Q: The target is an energy transducer TonB family protein from Pseudomonadota, possibly just one domain: MGRYVGLLRPMIQQNLHVPAALRAMGLSGKATVEFEISPTGQLLWAKIIQPSPLSAVNRAALAAVKDGGFPPFLKKMPQRNTVFQIDVEVGAGSS
The starting design is an 84-residue minibinder: MDSEEVFERLRRFARLFARLYAEHPGEFGEEFREVLLVFAKAEGLRRSGLSEGEIRRLLREIFDYDEFFEKFEELFEKYRLRPE

Computed backbone of the complex, before any changes:
């Protein structure tokens, strides 16, 4: 489980597109996304469960998860649809 | 929505928010720091000469005003914040 989550985080961060307003102001924020993936790596649904007060952060975080191409589950994982929660940081570079 | 009234309301909220955060340390999380930083950055841009209209446009893209004001008006009411 933890090894698979370690694969998900960089893939989600790689899909992240920082909104122009956040870049223009040099701002960042964090939102927690909950999502469900099938054993083959198909995304079933995604939602924000811990929103940033900055709605631009929430929109970008959700989009990054929805754009994800997730790998199949590892052999030792239960082979059933599984819910994950990941903190997504949205920002204008290193903060 | 793009009125001077919205921007003045945001300025008043920023002042009350900063007081709330200072007076109740530990009750508010990292997301409150995010809001304070937005207002600090907006003030810095204003002092650098960016127009209030452009600043309001950036803030409108960053915040959903209806959600923002609704959440924080409830919070200010809870703590009975008053201008002093």
């Amino acid at each position: 489980m933890g090894r698979y989550v370690g694969l998900l985080r960089p893939m989600i961060q790689q899909n992240l597109h920082v909104p122009a307003a956040l870049r223009a102001m040099g701002l960042s924020g964090k939102a927690t996304v909950e999502f469900e993936i099938s054993p083959t790596g198909q995304l079933l649904w995604a939602k924000i469960i811990q929103p940033s007060p900055l709605s631009a952060v929430n929109r970008a975080a959700l989009a990054a998860v929805k754009d994800g191409g997730f790998p199949p589950f590892l052999k030792k994982m239960p082979q059933r649809n599984t819910v994950f929660q990941i903190d997504v940081e949205v920002g204008a570079g290193s903060s | 929505m793009d009125s001077e009234e919205v921007f003045e309301r945001l300025r008043r909220f920023a002042r009350l928010f900063a007081r709330l955060y200072a007076e109740h340390p530990g009750e508010f999380g990292e997301e409150f720091r995010e809001v304070l930083l937005v207002f600090a950055k907006a003030e810095g841009l204003r002092r650098s000469g960016l127009s209030e209209g452009e600043i309001r446009r950036l803030l409108r893209e960053i915040f959903d005003y209806d959600e923002f004001f609704e959440k924080f008006e409830e919070l200010f009411e809870k703590y009975r914040l008053r201008p002093e």
Where do they meet?

A: The target presents a largely hydrophobic patch of helix residues Ala21, Leu22 and Met25 and loop residues Leu27, Pro53 and Leu54. Its Gly29, Lys30, Ser52 and Ser55 offer polar groups nearby. The binder covers this site mainly with helices 2 and 3. All structures and binding outcomes here are computed, not measured.

Q: What does the binder mutant Leu37→Pro, Ala42→Leu, Leu59→Met do?

A: It is predicted to bind more weakly than the starting design, our reference. Leu37 and Ala42 in helix 2 and Leu59 in helix 3 originally border target Leu27 or Met25, but the mutant cannot be placed reliably. Proline may disrupt helix 2.

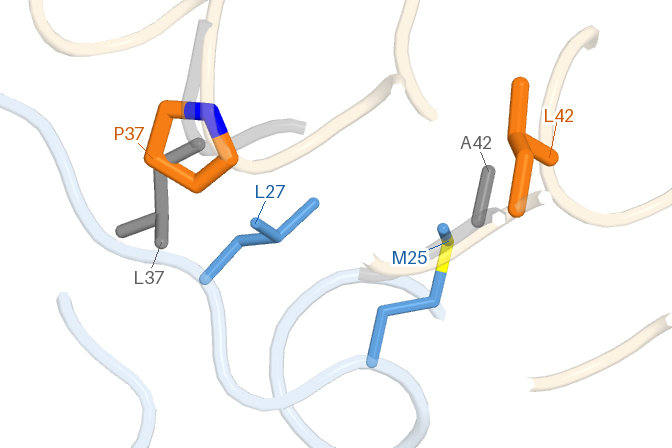
Leu37→Pro and Ala42→Leu near target Met25 and Leu27, with old side chains gray, new ones orange and target residues blue. Throughout, dashed lines are the polar contacts of just the one model drawn; a bond that most other predictions lack is treated as absent in the text.

Q: And Asp2→Ser, Phe63→Ile, Phe72→Ile?

A: The modelled interaction gets stronger, making this the reference. In the loop after helix 3, Ile63 keeps phenylalanine's contact with target Leu54 but loses Pro53. Binder Lys41 now reaches target Met25, and Ile62 reaches target Leu27, suggesting a snugger fit. Positions 2 and 72 make no lasting target contact, but could still contribute.

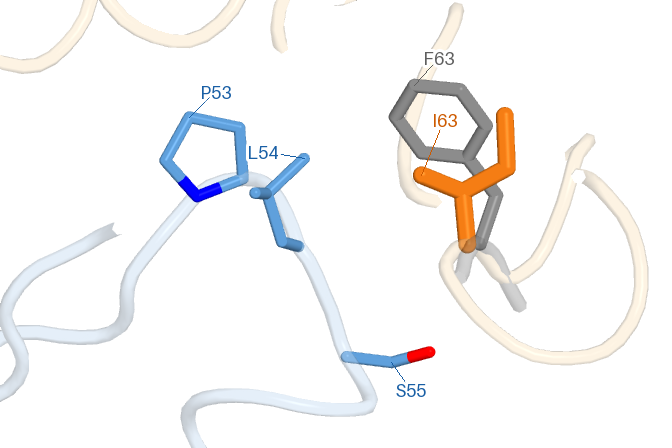
Phe63→Ile beside target Pro53, Leu54 and Ser55.

Q: What about Glu34→Asp with Leu58→Met?

A: Predicted binding weakens. From helix 2, Glu34 hydrogen-bonds to the target's Ser52 and Lys30 backbone. Aspartate, probably too short, makes neither bond. In helix 3, Met58 keeps target Met25 but trades Ala21 for Ala24.

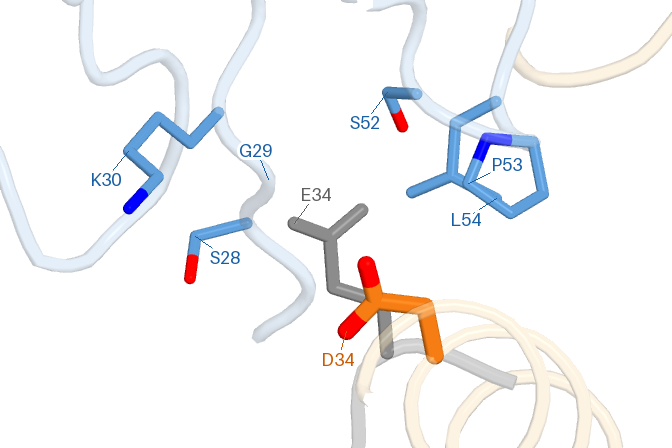
Glu34→Asp near target Lys30, Ser52 and Pro53.

Q: Glu4→Ser with Glu34→Ile?

A: This mutant is also expected to bind more weakly. Ile34 touches target Pro53 and Leu54, but its side chain cannot hydrogen-bond, and binder Glu30 loses its salt bridge to target Lys30. Position 4, in helix 1, stays off the interface.

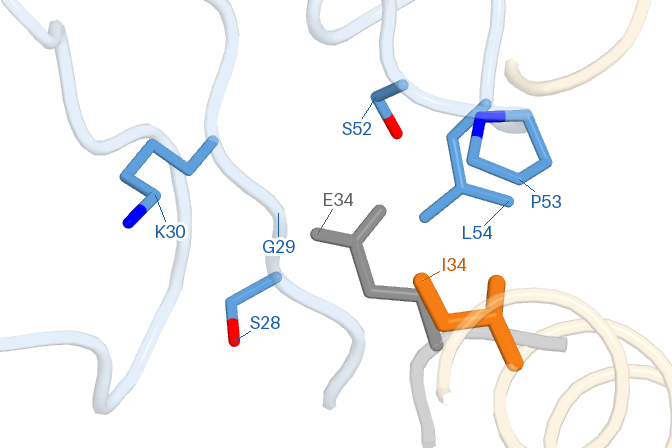
Glu34→Ile near target Lys30, Ser52, Pro53 and Leu54.

Q: How does Lys41→Phe with Leu59→Val fare?

A: The modelled interaction gets much weaker. Lys41, in helix 2, lies across target Met25 and Leu27, and binder Leu59 also meets that methionine. The mutant has no dependable placement; a rigid ring or a shorter side chain may fit poorly.

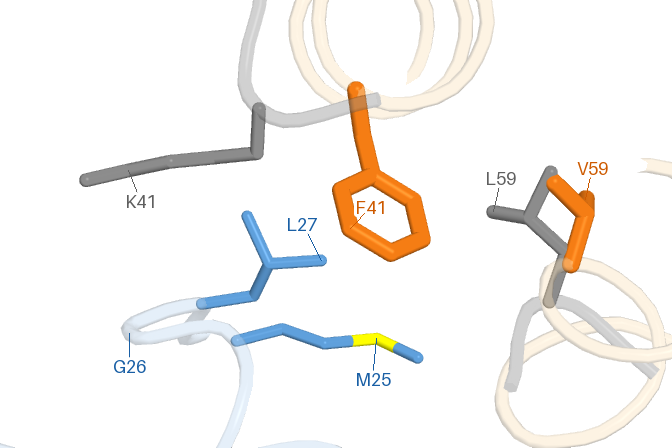
Lys41→Phe and Leu59→Val by target Met25, Gly26 and Leu27.

Q: Ala42→Val, Leu59→Asp and Ile62→Gly?

A: Predicted binding is far weaker, with no trustworthy arrangement. Ile62, in helix 3, nestles among target Ala21, Leu22, Met25, Leu27 and Leu54. Glycine would empty that space, while Asp59 would bring charge, and Val42 extra bulk, beside target Met25.

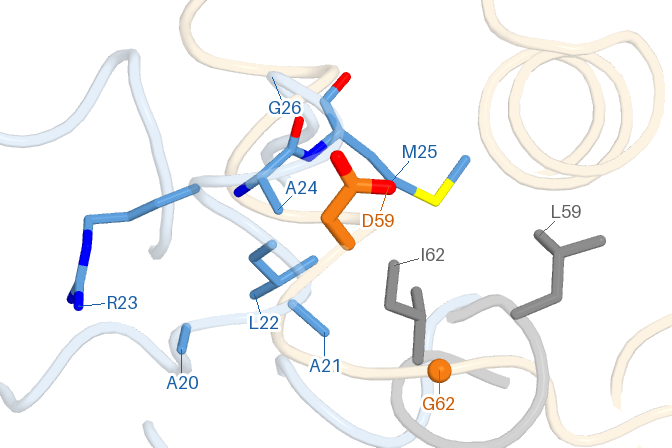
Ile62→Gly and Leu59→Asp, overlaid on the reference pose near target Ala21, Leu22 and Met25.

Q: What happens with Leu58→Gly and Ile62→Val?

A: The mutant is predicted to bind much more weakly, and its position is uncertain. Both mutations trim hydrophobic side chains. Glycine removes Leu58's cover over target Ala21 and Met25 and may loosen helix 3.

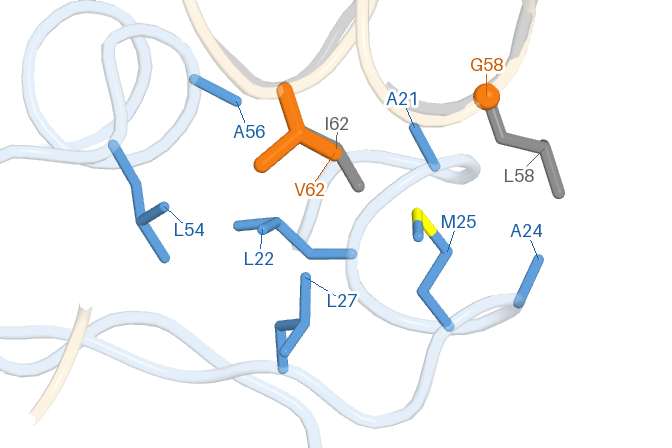
Ile62→Val and Leu58→Gly near target Ala21, Leu22 and Met25.

Q: And Glu30→Tyr with Leu58→Ala?

A: The modelled interaction weakens sharply, leaving no reliable complex. Tyrosine cannot keep the salt bridge from helix 2 to target Lys30, and alanine offers target Ala21 and Met25 little surface. Either could matter.

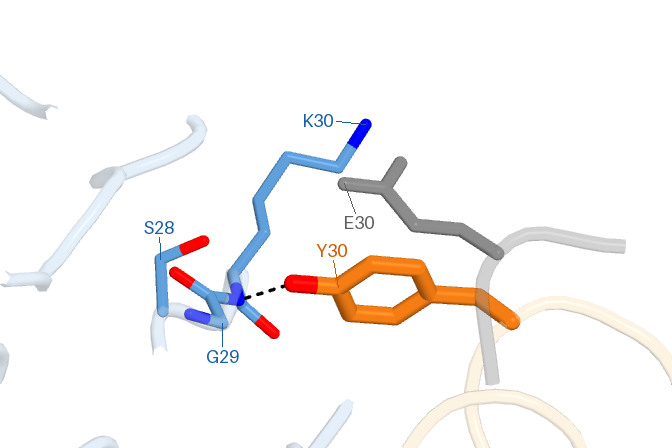
Glu30→Tyr beside target Ser28, Gly29 and Lys30.

Q: Glu30→His with Ile62→Val?

A: This pair is predicted to bind more tightly and becomes the reference. His30 rests against target Lys30 without a salt bridge. Val62 loses target Met25 in this model but keeps its other contacts, including backbone hydrogen bonds to target Ser55 and Ala56. Binder Leu37 regains target Leu27. These shifts don't clearly explain the gain, but they suggest Leu58→Gly was the costly partner of Ile62→Val earlier.

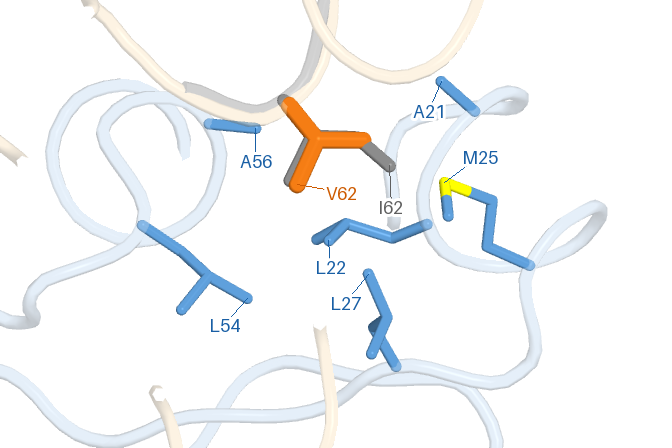
Ile62→Val among target Ala21, Leu22, Met25, Leu27 and Leu54.

Q: What of Glu34→Ala, Lys41→Arg and Val62→Ile?

A: The computed interaction gets weaker. Ile62 recovers target Met25, but Arg41 keeps only target Leu27, and binder His30 leaves target Lys30. Ala34 merely grazes target Pro53, and its missing hydrogen bonds are a likely cost.

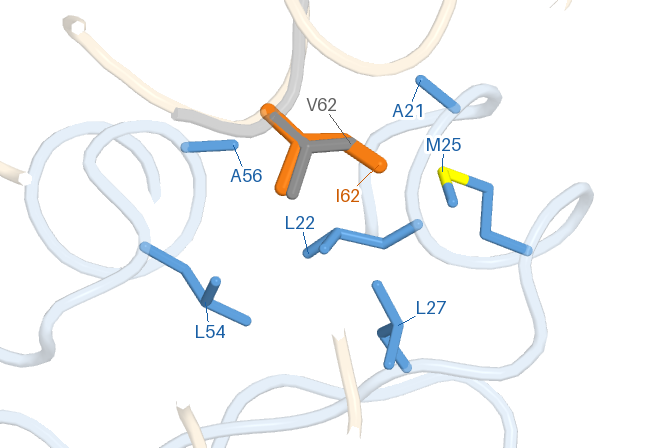
Val62→Ile near target Leu22, Met25 and Leu54.

Q: Glu34→Ile, Leu37→Glu and Val62→Ile?

A: Expect much weaker binding. Ile62 again reaches target Met25, but position 34 loses its hydrogen bonds, and Glu37 sets a charge against the target's hydrophobic Leu27. Binder Val38 also loses target Leu54.

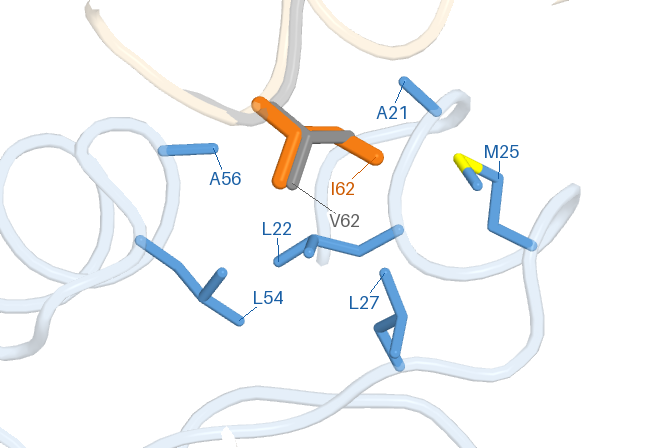
Val62→Ile amid target Ala21, Met25 and Leu27.

Q: How about Leu37→Gln with Lys71→Ile?

A: Predicted binding is about unchanged, so the reference stays. Gln37 only brushes target Leu27 and Ser28, while Ile71, in helix 4, touches target Pro53 as lysine does. Binder Val38 and Lys41 lose some hydrophobic contact, with no evident net cost.

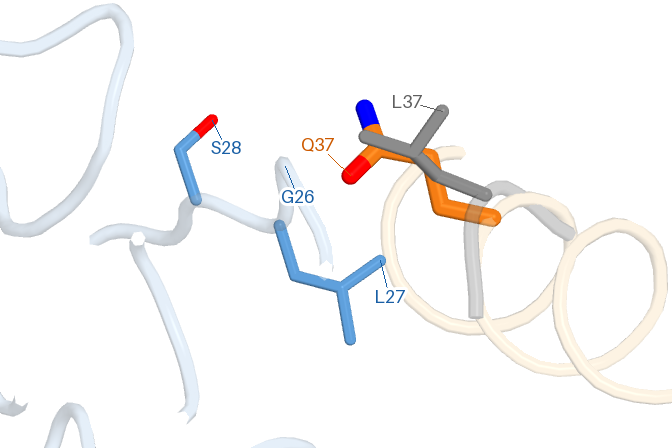
Leu37→Gln beside target Gly26, Leu27 and Ser28.

Q: Glu31→Gln, Leu59→Ile and Phe68→Asp?

A: The modelled interaction gets far weaker. Gln31, in helix 2, still meets target Pro53, and Ile59 still meets target Met25. In helix 4, Asp68 swaps phenylalanine's contact with that proline for a hydrogen bond to target Ser55, and binder Lys71 pulls away too. The new bond may be poor compensation for lost hydrophobic cover.

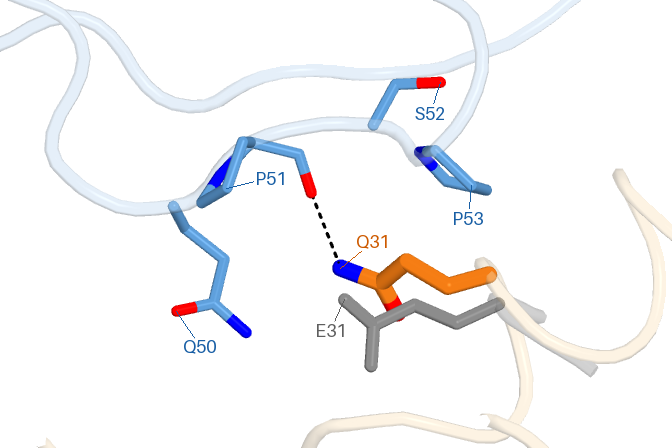
Glu31→Gln near target Gln50, Pro51, Ser52 and Pro53.

Q: And Leu37→Glu with Ile63→Phe?

A: This mutant is predicted to bind much more weakly. Both positions keep their partners, target Leu27 and Leu54 respectively, though binder Lys41 loses target Met25 and Lys71 loses target Pro53. Charge at 37 or bulk at 63 may unsettle the fit.

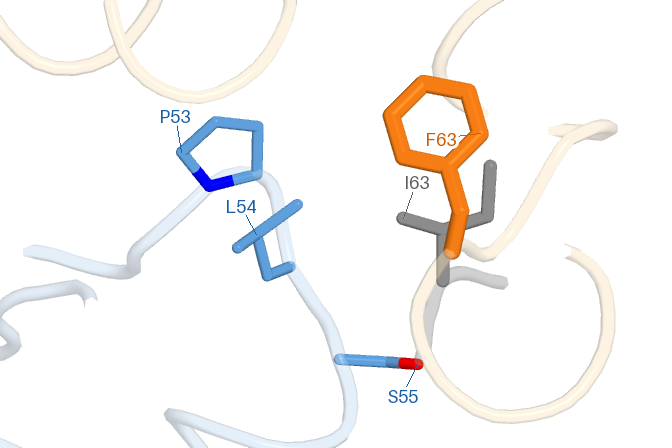
Ile63→Phe beside target Pro53, Leu54 and Ser55.

Q: What does Val38→Gly with Glu67→Leu do?

A: Computed binding becomes much weaker. From helix 2, Val38 bridges target Leu27 and Leu54, and glycine probably leaves a gap. Leu67, in helix 4, gains target Pro53, but binder Glu34's backbone partner shifts from target Lys30 to Ser28, suggesting the interface slips.

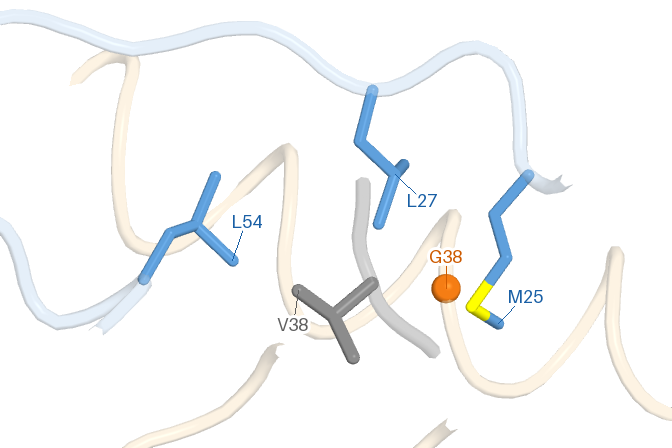
Val38→Gly near target Met25, Leu27 and Leu54.

Q: Glu34→Tyr, Val38→Lys and Ile63→His?

A: The predicted interaction is far weaker, with no credible placement. Tyrosine replaces the hydrogen-bonding glutamate, while lysine and histidine put polar groups where hydrophobic side chains meet target Leu54. Their separate effects are unknown.

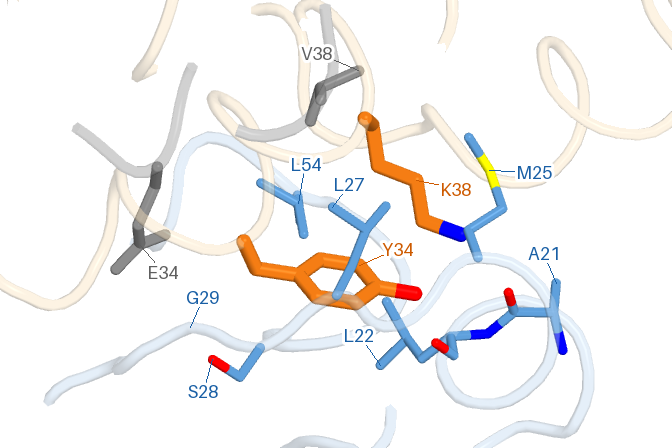
Glu34→Tyr and Val38→Lys, overlaid on the reference pose near target Leu27, Gly29 and Leu54.

Q: Leu37→Gln with Lys41→Arg?

A: The modelled interaction gets stronger, and this becomes the reference. Gln37 retains target Leu27, while Arg41 lies along target Met25 and Leu27 but loses Gly26. Both side chains can offer their carbon stems while keeping polar tips in water. Still, no added contact explains the gain, and neither mutation is tested alone.

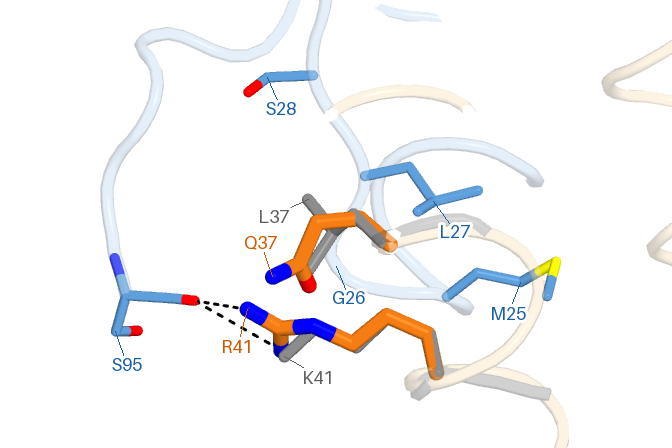
Lys41→Arg and Leu37→Gln by target Met25, Gly26, Leu27 and Ser28.

Q: What about His30→Glu, Glu34→Val and Val62→Ile?

A: Predicted binding weakens greatly. Glu30 hardly reaches target Lys30, and Val34 touches target Pro53 and Leu54 without glutamate's hydrogen bonds. Ile62 adds target Leu54, but binder Val38 loses both its leucine partners. Lost anchoring at 34 is again a plausible cause.

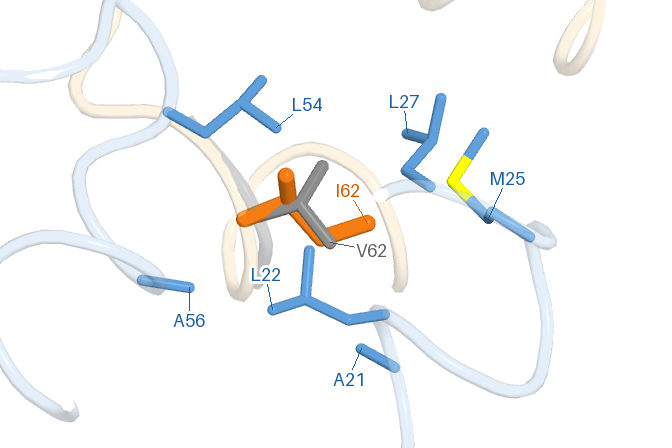
Val62→Ile near target Leu22, Leu27 and Leu54.

Q: His30→Glu, Val38→Leu and Glu74→Ser?

A: This mutant is predicted to bind more weakly. Glu30 only skims target Lys30, and Leu38 keeps target Leu54 but loses Leu27, perhaps because its shape suits the gap less well. Position 74, in helix 4, makes no lasting contact.

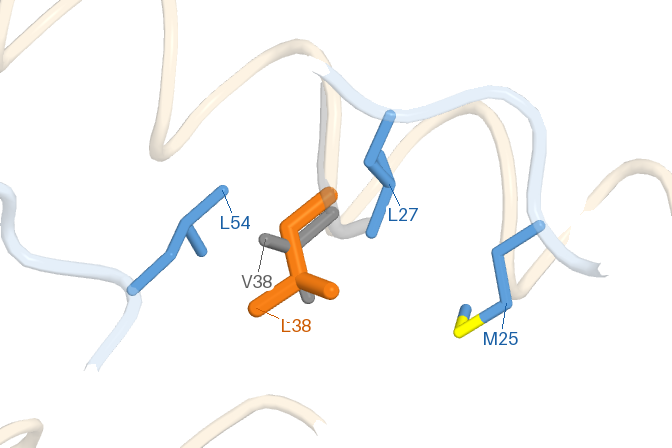
Val38→Leu near target Met25, Leu27 and Leu54.

Q: Which design comes out best overall?

A: The one carrying Asp2→Ser, Glu30→His, Leu37→Gln, Lys41→Arg, Ile62→Val, Phe63→Ile and Phe72→Ile. It is predicted to bind far more tightly than the start, with a confidently modelled interface.
Its sequence is: MSSEEVFERLRRFARLFARLYAEHPGEFGHEFREVLQVFARAEGLRRSGLSEGEIRRLLREVIDYDEFFEKIEELFEKYRLRPE

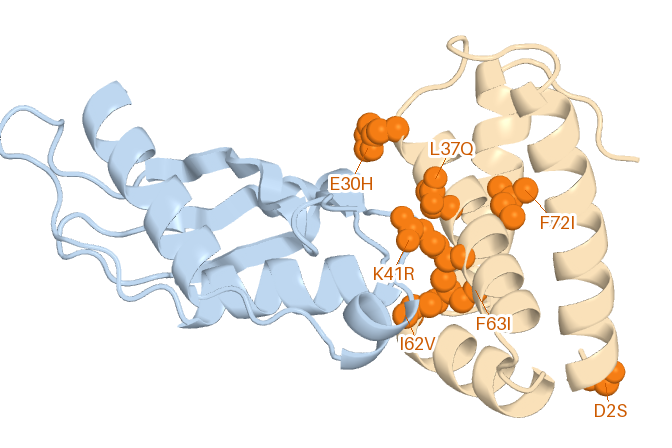
The final complex, with the target pale blue, the binder pale orange and side chains that differ from the start as orange spheres.

Q: What does this target want from a binder?

A: The predictions favor close hydrophobic cover with precise polar anchoring, though grouped mutations leave individual roles inferred. Binder Leu58, Leu59 and Val62 cover the target helix around Met25, while Val38 and Ile63 meet its leucine patch and Phe68 meets its Pro53. The binder's Glu34 has the reach to hydrogen-bond to the target's Ser52 and Lys30 backbone, and every mutant replacing it is predicted to bind more weakly. Position 62 also supplies backbone hydrogen bonds to target Ser55 and Ala56.

At the binder's rim, the predictions favor His30, which needs no salt bridge, and Gln37 paired with Arg41. They argue against glycine at 38, 58 or 62, shrinking Leu58, replacing Leu59, proline or glutamate at 37, and charge at 38 or 68.